Antibody Fv design against a MerR family regulator from Phyllobacteriaceae

The Fv covers an arginine-rich surface of the target, made of helices, short strands and the loops beside them. The target is a MerR family DNA-binding transcriptional regulator from Phyllobacteriaceae, possibly just one domain of it. All structures and outcomes here are computational predictions, and none comes from an experiment.

Target sequence: MHPDTHTGNLIGLVRDEAGNDAETMYRIGELSREFNVTLRTLRFYEDRKLLSPKRVGSTRLYSAADRERLKLILLAKRSGFSLSEIEEILEVNDQDHLTRDATEKLISKFKRQVGVLSDQKKEIDEALDEISETISYLESQL

Starting Fv: VH: EVQLVESGGGLVQPGGSLRLSCAASEISRGPNLMRWVRQAPGKGLEWVSDIINAGGTYYADSVKGRFSISRDNSKNTMYLQMSDLRAEDTAVYYCARDSNSDKDLHDVWGQGTTVTVSS VL: DIQMTQSPASLSASVGDRVTISCQASQDIDDELNWYQHKPGRAPKLLIFDASRLNTGVPSRFSGSGSGTHFTLTISSLQPEDIATYYCLQPSSNSDTFGGGTKVEIK

Predicted starting complex, target first:
């Protein structure tokens, strides 16, 4: 598959994993280290059916598809989606084709989240301005 | 029912090379993990290397860059190519295979082959 | 790498005694822990995986417990054939790691 140096979109990351070695298997510790998540977090996602590792002997092994699902889960979490919203996104992503209805629902969900994040950014910017003014005042007292 | 038989151990000088083999009595079609574990005289068990189906190979820090694990699925055989051998590599080397059947976990070990590194 | 510390290094007990062996991981490994029995001159044998799941064919007097960083193997009634060295293993990190082993003897 073509290397993609711009793989930042949620759906594009999962849909564009064509050409990955489908037989590549990963140990839980490999995923933990690669994505900087705890083993307990990965087991929690397994318990919630968000990841589906195979048992090979006494060892849990994750597929390339599981690795790409984990990328999607973590990106959505960083984007502020709740766990239930992540479950919905993954359910749509599991379909072979995006229907018009599913696409419209995802667009609405992402647009709402852009609004939430924009509001949070505004609050952070205001806090930064207040702190900067306070620093300037204190410096003037030296 | 499934048996693993190691071979290729022996006496070798420091800096030398050996190739260990681990032959399985039955072909595994599903995912499996094969590994090498060693036990030096008077010491505990030490993991050496793993190999997964079409996945990666993994090595203990003590052997990384000197040992190479591989498998030939058509011959049902795993190999450990050991190079630049040192006295601390003296041990009994066990191979093991982890695989699943529909009903049971299969944890199978060989009886071991001895590697002695001495001048 | 994750380090595994076993205690005690050795123990002696009488037939019928309850024996408990501990294993401590240097970081949280959830339930990713195996227990092995190793008798001199024989191949190691898997007793317990996933911290508490008994492998097929292992006597029910063996049990495992724990999660996170502290794990135990318990033999509810020690038998003469249980003389062995017992090892914990975390099999799921970038490197597998065995504990130092616990040698079990009969008084």
């Amino acid at each position: 598959m073509h290397p993609d140096t711009h793989t930042g979109n949620l759906i594009g990351l999962v849909r564009d994993e064509a050409g990955n070695d489908a037989e590549t298997m990963y140990r839980i510790g490999e995923l933990s280290r690669e994505f900087n998540v705890t083993l307990r977090t990965l087991r929690f996602y397994e318990d919630r059916k968000l990841l589906s590792p195979k048992r090979v002997g006494s060892t849990r092994l994750y597929s390339a598809a599981d690795r790409e699902r984990l990328k999607l889960i973590l990106l959505a979490k960083r984007s502020g989606f709740s766990l239930s919203e992540i479950e919905e996104i993954l359910e749509v992503n599991d379909q072979d084709h995006l229907t018009r209805d599913a696409t419209e629902k995802l667009i609405s969900k992402f647009k709402r989240q852009v609004g939430v994040l924009s509001d949070q950014k505004k609050e952070i910017d205001e806090a930064l301005d207040e702190i900067s003014e306070t620093i300037s005042y204190l410096e003037s007292q030296l | 029912e499934v048996q693993l038989v190691e071979s290729g151990g022996g006496l070798v000088q420091p800096g030398g090379s050996l190739r260990l083999s681990c032959a399985a009595s039955e072909i595994s079609r599903g995912p499996n993990l094969m590994r090498w574990v060693r036990q030096a005289p008077g010491k505990g068990l030490e993991w050496v290397s793993d190999i997964i189906n079409a996945g990666g190979t993994y090595y203990a820090d003590s052997v990384k860059g000197r040992f190479s694990i591989s498998r030939d699925n058509s011959k049902n055989t795993m190999y450990l190519q050991m190079s630049d051998l040192r006295a601390e590599d003296t041990a009994v080397y066990y191979c093991a295979r982890d695989s699943n059947s529909d009903k049971d976990l299969h944890d199978v070990w060989g009886q071991g082959t001895t590697v002695t590194v001495s001048s | 790498d994750i380090q595994m510390t076993q205690s005690p290094a050795s123990l002696s007990a009488s037939v019928g005694d309850r024996v408990t062996i501990s294993c401590q991981a240097s970081q949280d490994i959830d339930d990713e822990l195996n227990w092995y029995q190793h008798k001199p001159g024989r191949a190691p044998k898997l007793l317990i995986f996933d911290a508490s799941r008994l492998n097929t064919g292992v006597p029910s007097r063996f049990s495992g417990s724990g999660s996170g960083t502290h794990f135990t193997l318990t033999i509810s009634s020690l038998q003469p054939e249980d003389i062995a060295t017992y090892y914990c293993l975390q099999p799921s990190s970038n490197s597998d790691t065995f504990g130092g082993g616990t040698k079990v003897e009969i008084k």

Numbering runs sequentially along each chain. Binder residues are marked VH or VL, and unmarked residues belong to the target. Each variant is built on and compared with the incumbent, the best design so far, initially the starting Fv.

VH p.Tyr58Phe/VL p.Asn34Arg ranks worse. In the incumbent, VH Tyr58 in CDR-H2 lies against Arg27 and hydrogen-bonds to Glu30, while VL Asn34 in CDR-L1 hydrogen-bonds to Ser58. Phenylalanine lacks the hydroxyl, and arginine brings positive charge toward a basic surface. Either could matter, but the variant cannot be placed reliably.

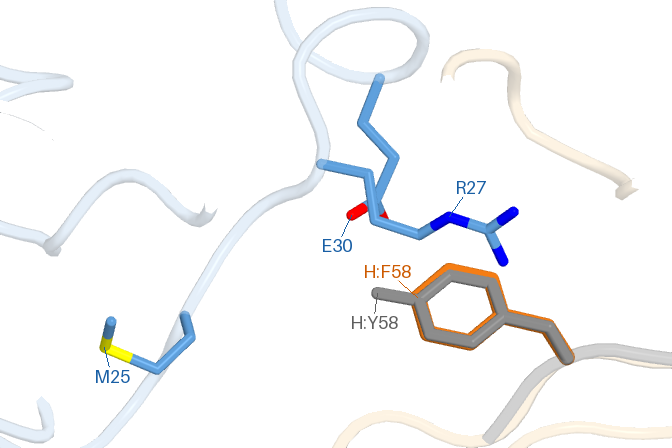
VH p.Tyr58Phe overlaid on the earlier pose, with the old side chain gray, the new one orange and target Met25, Arg27 and Glu30 blue. The close-ups each come from a single predicted structure, whose polar contacts are dashed; the discussion ignores those that don't recur across predictions.

VH p.Asn100Ile/VL p.Asn34Tyr/VL p.Asp50Trp is a poorer predicted binder. VH Asn100 in CDR-H3 hydrogen-bonds to the backbone of Arg55 and Gly57, and VL Asp50 in CDR-L2 forms salt bridges with Arg55 and Arg60. Isoleucine and tryptophan cannot reproduce these bonds, and tyrosine may crowd Ser58. With the pose uncertain, these remain inferences.

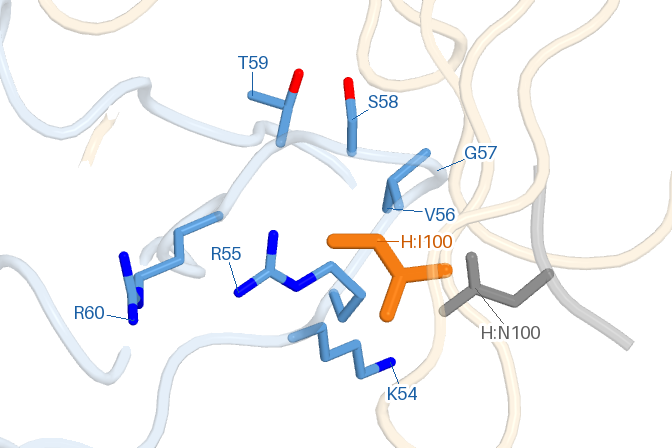
VH p.Asn100Ile overlaid on the earlier pose, beside target Lys54 through Arg60.

For VH p.Ala54Tyr/VL p.Phe49Thr/VL p.Ser93Asn, the predicted effect is negative. The original residues touch Glu23, rest on Ser58 and make a backbone hydrogen bond to Arg27, respectively. Enlarging CDR-H2 or losing the framework ring at VL 49 might upset the fit, but no dependable pose emerges to show it.

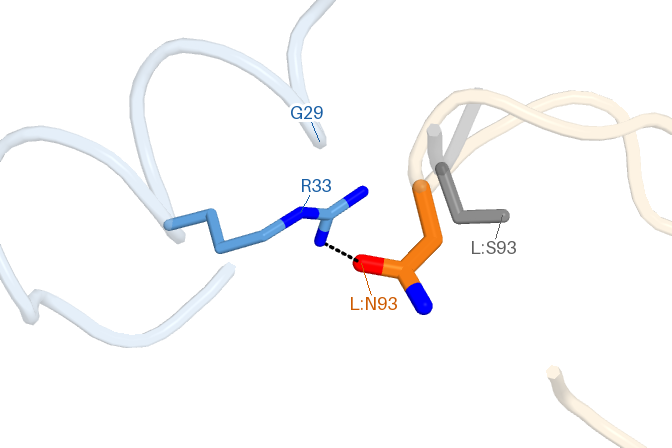
VL p.Ser93Asn with target Gly29 and Arg33.

VH p.Asp98Glu/VL p.Ser93Thr ranks better and becomes the incumbent. VH Asp98 in CDR-H3 touches Gly57 and hydrogen-bonds to Ser58. Glutamate keeps the Ser58 bond and also engages that residue's backbone, so its extra reach plausibly helps. VL Thr93 in CDR-L3 preserves the backbone bond to Arg27. The gain comes even though VH Ile52 leaves Met25 and VH Asn100 releases the Arg55 backbone.

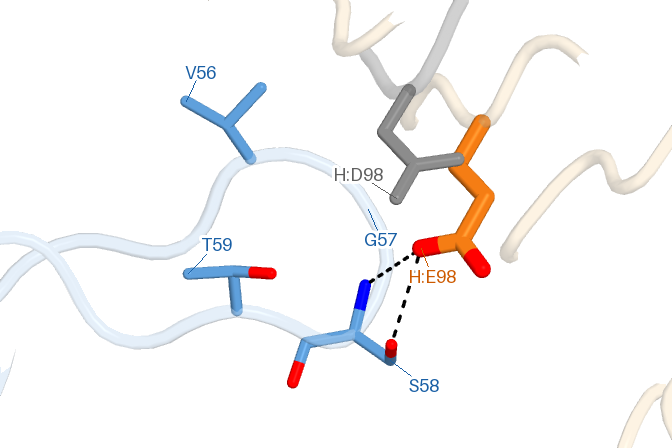
VH p.Asp98Glu with target Val56, Gly57, Ser58 and Thr59.

Predicted affinity rises with VL p.Asp30Tyr/VL p.Pro91Ile, and both mutations are carried forward. In CDR-L1, tyrosine gives up the aspartate's salt bridge to Arg43 but lies across Leu39, Arg40 and Arg43. An aromatic ring suits leucine and the long aliphatic stems of arginines. VL Ile91 in CDR-L3 keeps the backbone bond to Arg27 and adds contact with Ser58. The added packing apparently outweighs both the lost charge pair and the loss of VH Tyr58's hold on Arg27 and Glu30.

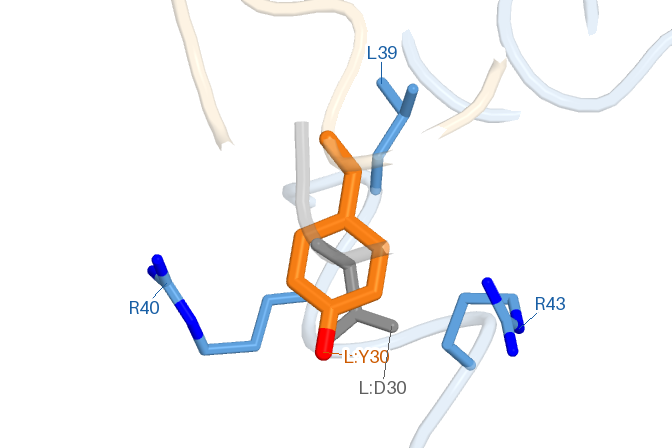
VL p.Asp30Tyr with target Leu39, Arg40 and Arg43.

VL p.Asp31Ser/VL p.Thr93Arg is a far poorer predicted binder. At VL 31 in CDR-L1, a salt bridge to Arg43 becomes a hydrogen bond, although VL Glu32 now pairs with that arginine. VL Arg93 retains its backbone bond and reaches Leu39. Removing an acid while adding a base probably makes a poor match for this positive surface.

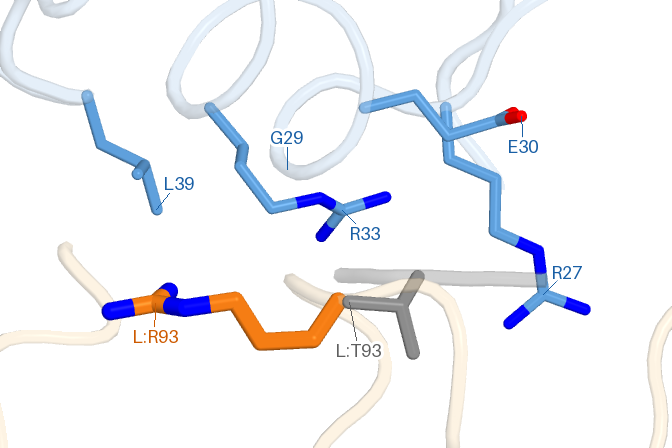
VL p.Thr93Arg with target Arg27, Gly29, Glu30, Arg33 and Leu39.

Predicted binding is weaker with VH p.Asn100Gln/VL p.Thr93Gln. The longer amide at VH 100 trades its hydrogen bond to the Gly57 backbone for contact with Arg55, suggesting that asparagine's length fits this loop better. VL Gln93 keeps the Arg27 bond and adds one to Arg33, without rescuing the variant.

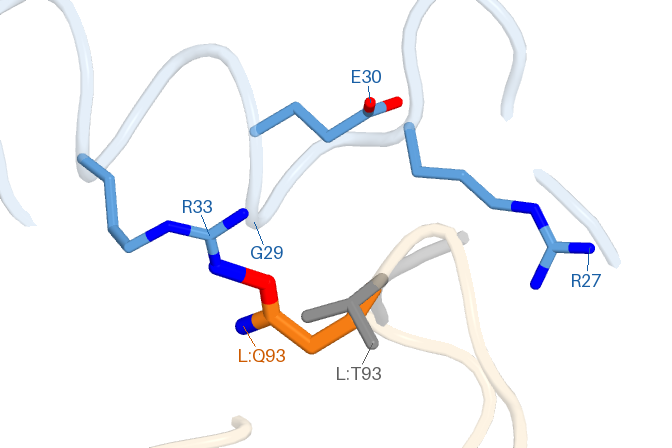
VL p.Thr93Gln with target Arg27, Gly29, Glu30 and Arg33.

VH p.Ala54Pro/VH p.Gly56Asn/VH p.Leu105Ile has a positive predicted effect and takes over as the incumbent. Where glycine has no lasting contact, VH Asn56 in CDR-H2 hydrogen-bonds to the Glu23 backbone and rests against Met25. VH 54 stays clear of the target, and VH Ile105 in CDR-H3 covers Gly57 and Ser58 as leucine does. VL Glu32 also gains a salt bridge to Arg43. The asparagine is the most visible explanation, though it is not tested alone.

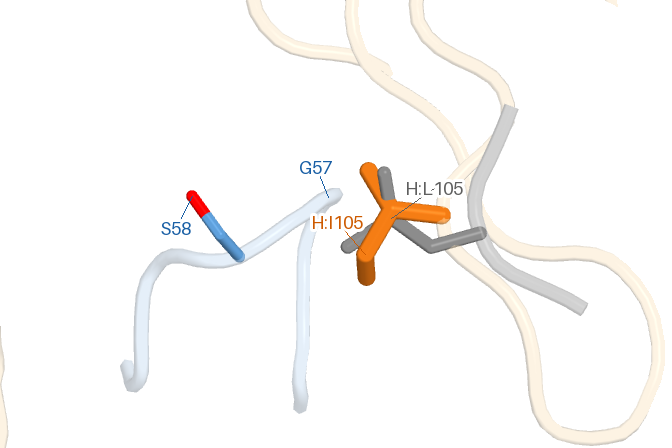
VH p.Leu105Ile with target Gly57 and Ser58.

With VH p.Asn56Ser/VH p.Tyr58Glu/VL p.Tyr30Gly, predicted affinity falls sharply. Serine loses the Glu23 and Met25 contacts, and glutamate finds no partner where VH Tyr58 only grazes the target. Glycine strips away the ring covering Leu39, Arg40 and Arg43. Shrinking side chains at two separate patches probably accounts for much of the drop.

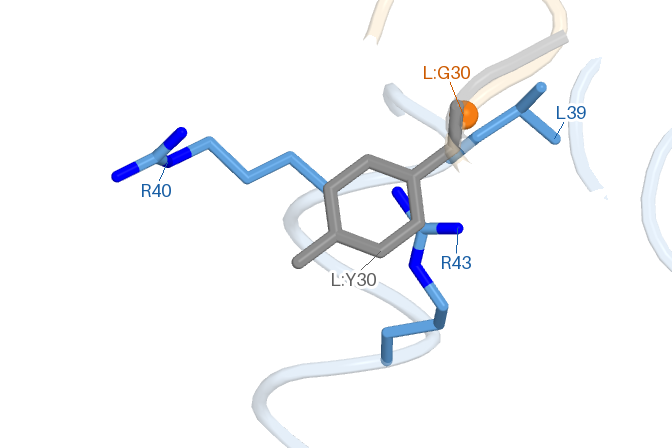
VL p.Tyr30Gly with target Leu39, Arg40 and Arg43.

VH p.Pro31Gly/VL p.Asp28Asn/VL p.Tyr30Glu ranks far worse. Glycine in CDR-H1 gives up most of proline's contact with Val56, and VL 28 in CDR-L1 remains peripheral but loses its charge. VL Glu30 touches the same residues as tyrosine and adds a salt bridge to Arg40, so charge pairing there seems insufficient to offset the other changes, including loss of the ring.

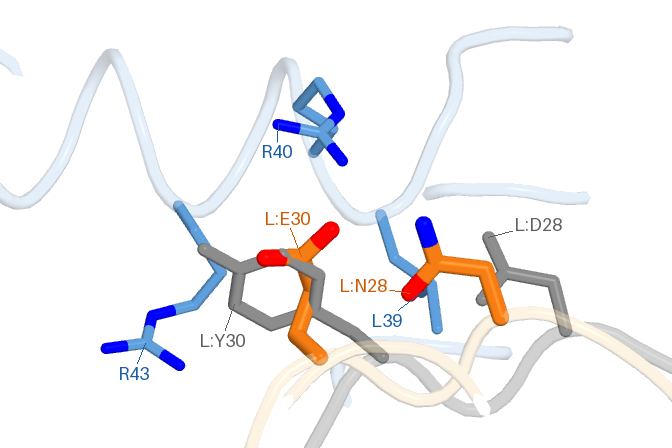
VL p.Tyr30Glu/VL p.Asp28Asn with target Leu39, Arg40 and Arg43.

Predicted binding is essentially unchanged by VH p.Pro31Ile/VL p.Asp96Glu, so the incumbent stays. Isoleucine meets Val56 as proline does, and glutamate in CDR-L3 keeps the salt bridge to Arg27 while adding some packing. Both replacements preserve the local chemistry, which may explain the tolerance.

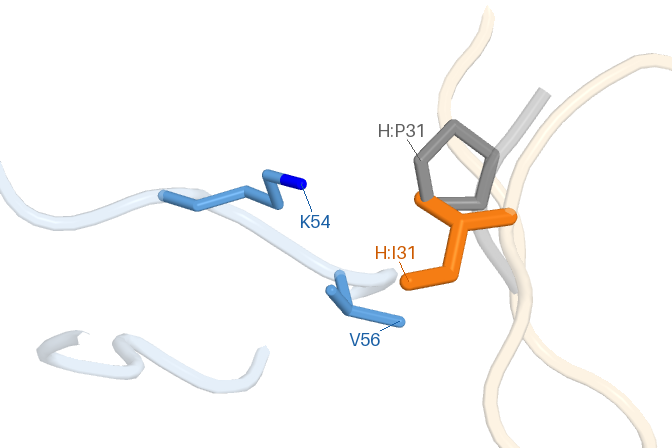
VH p.Pro31Ile with target Lys54 and Val56.

The predicted effect of VH p.Glu98Phe/VL p.Asp28Ile is strongly negative. Phenylalanine cannot make glutamate's hydrogen bonds to Ser58 and only brushes Val56 and Gly57. VL 28 swaps a faint contact with Leu39 for one with Arg40, and VL Tyr30 slips off Leu39. Losing the polar anchor on Ser58 is a likely cause, though both mutations also remove negative charge.

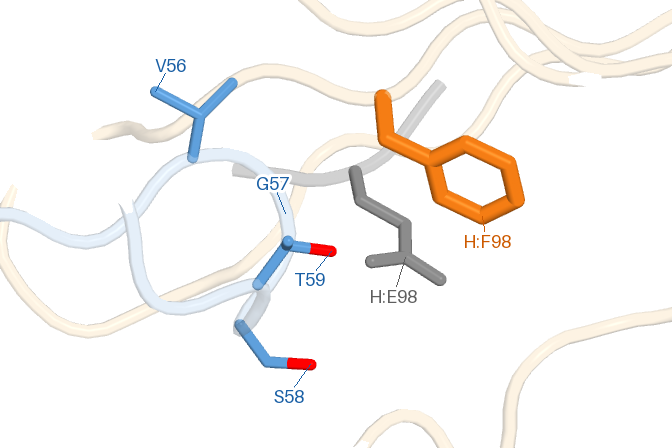
VH p.Glu98Phe with target Val56, Gly57, Ser58 and Thr59.

VH p.Ser99Thr/VL p.Asn34Thr/VL p.Ser92Lys is a much poorer predicted binder. VH 99 in CDR-H3 loses a marginal contact with Gly57, and VL Thr34 fails to keep the hydrogen bond to Ser58. VL Lys92 in CDR-L3 maintains the backbone pairing with Gly29 and adds packing on Gly29 and Leu39. The lost bond and extra positive charge may outweigh that gain.

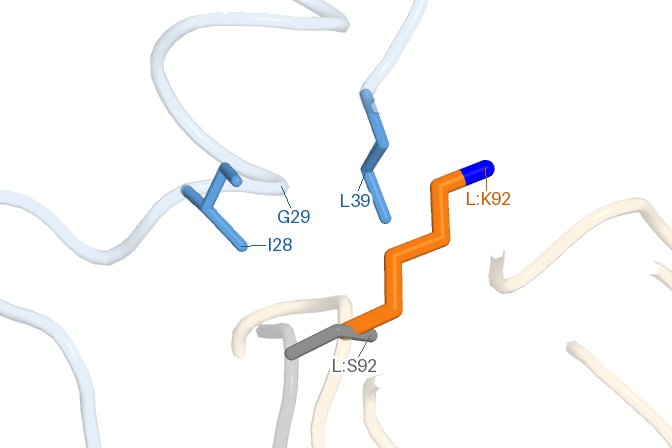
VL p.Ser92Lys with target Ile28, Gly29 and Leu39.

VH p.Asn32Ile/VL p.Asp31Glu/VL p.Asp96Glu ranks about level with the incumbent and is not adopted. VH 32 in CDR-H1 only skims Val56 with either residue. The glutamates preserve the salt bridges to Arg43 and Arg27, and VL Asp50 pairs with Arg60. At VL 31 and VL 96, charge appears to matter more than length.

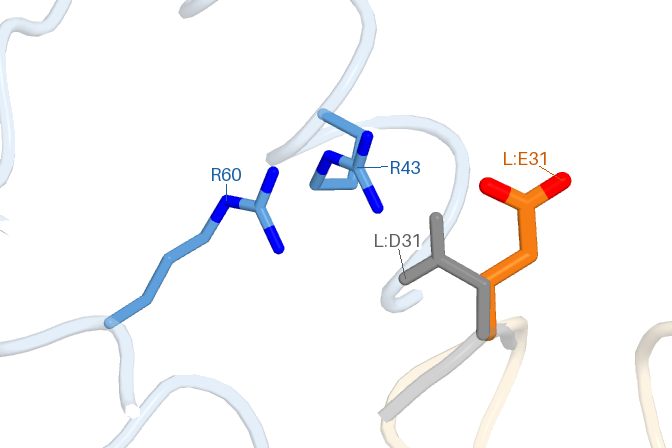
VL p.Asp31Glu with target Arg43 and Arg60.

Predicted affinity falls steeply for VL p.Ile29Tyr/VL p.Glu32Lys. VL 29 in CDR-L1 makes little contact with Leu39 either way. Lysine, however, loses the glutamate's packing on Ile28 and its salt bridges to Arg43 and Arg60, and the backbone bond between VL Ser92 and Gly29 disappears too. Repulsion from the arginines is the likeliest reason.

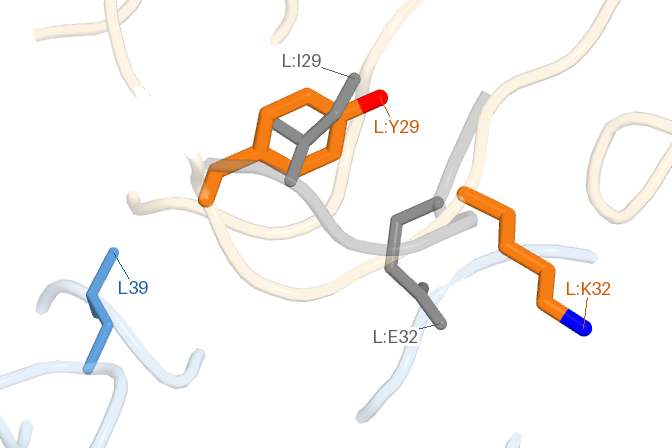
VL p.Glu32Lys/VL p.Ile29Tyr near target Leu39, with the old binder overlaid on the new pose.

VL p.Asp31Ser/VL p.Phe49Tyr/VL p.Ile91Tyr ranks much worse. Serine forfeits the Arg43 salt bridge, and VL Tyr49 loses phenylalanine's light contact with Arg55 and Ser58. VL Tyr91 still touches Ser58 but drops the backbone bond to Arg27, perhaps because its bulk shifts the loop. Both variants with VL Ser31 fare badly, which suggests a need for the acid without proving it.

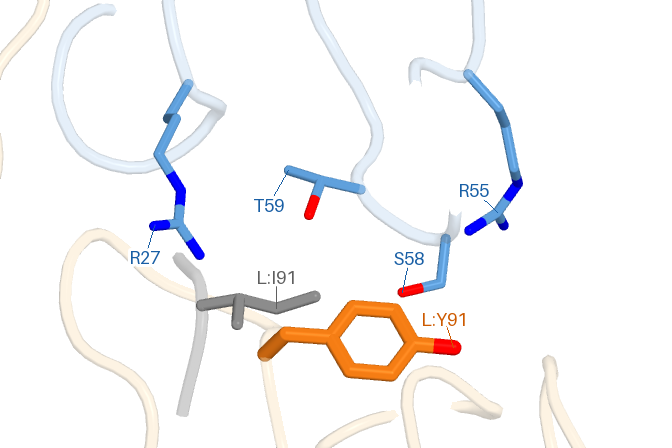
VL p.Ile91Tyr with target Arg27, Arg55, Ser58 and Thr59.

Predicted binding is far weaker with VH p.Asn56Asp/VL p.Asp28Asn, and the pose becomes unreliable. Aspartate lacks the amide donor that VH Asn56 can offer the Glu23 backbone, and it brings negative charge near that acidic residue. VL Asp28 only grazes Leu39, so its contacts do not explain why every variant replacing it fares badly.

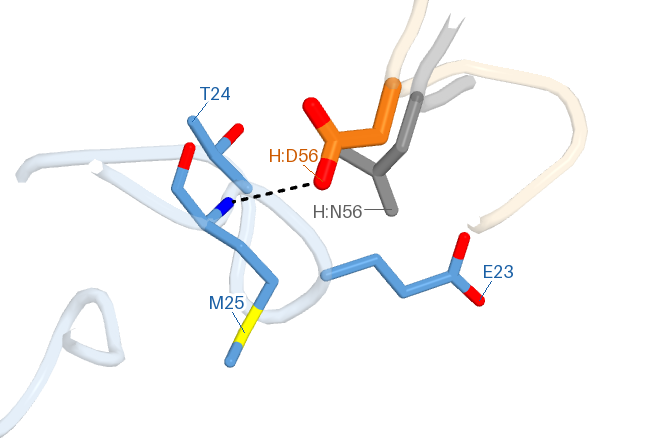
VH p.Asn56Asp with target Glu23, Thr24 and Met25.

The best design overall carries VH p.Ala54Pro/VH p.Gly56Asn/VH p.Asp98Glu/VH p.Leu105Ile/VL p.Asp30Tyr/VL p.Pro91Ile/VL p.Ser93Thr. It ranks far better than the starting Fv, and its predicted interface is moderately confident.

Final Fv: VH: EVQLVESGGGLVQPGGSLRLSCAASEISRGPNLMRWVRQAPGKGLEWVSDIINPGNTYYADSVKGRFSISRDNSKNTMYLQMSDLRAEDTAVYYCARESNSDKDIHDVWGQGTTVTVSS VL: DIQMTQSPASLSASVGDRVTISCQASQDIYDELNWYQHKPGRAPKLLIFDASRLNTGVPSRFSGSGSGTHFTLTISSLQPEDIATYYCLQISTNSDTFGGGTKVEIK

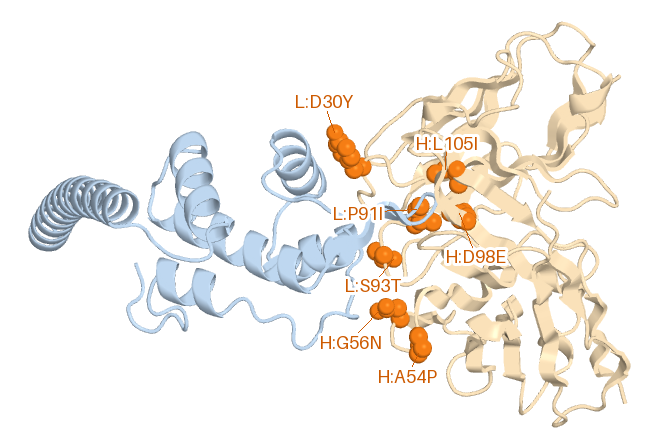
The final complex, with the target pale blue, the binder pale orange and side chains that differ from the start as orange spheres.

Since every variant combines mutations, preferences at single positions are inferred. The predictions favor acids facing the target's arginines: VH Asp50 and VL Asp96 at Arg27, VL Asp31 and VL Glu32 at Arg43, VL Glu32 also at Arg60, and VL Asp50 at Arg55. Either acid serves at VL 31 and VL 96. At VL 30, they prefer an aromatic ring over Leu39, Arg40 and Arg43.

Around Gly57 and Ser58, the predictions favor hydrogen bonds from VH Glu98, VH Asn100 and VL Asn34, backed by aliphatic packing from VH Ile105 and VL Ile91. They also favor a nonpolar side chain at VH 31 against Val56, a neutral amide at VH 56 beside Glu23 and Met25, and small residues at VL 92 and VL 93, whose backbones bond to Gly29 and Arg27. They argue against adding lysine or arginine, neutralizing the CDR-L1 acids, cutting packing residues down to glycine, and replacing the loop's hydrogen-bond partners with hydrophobic bulk.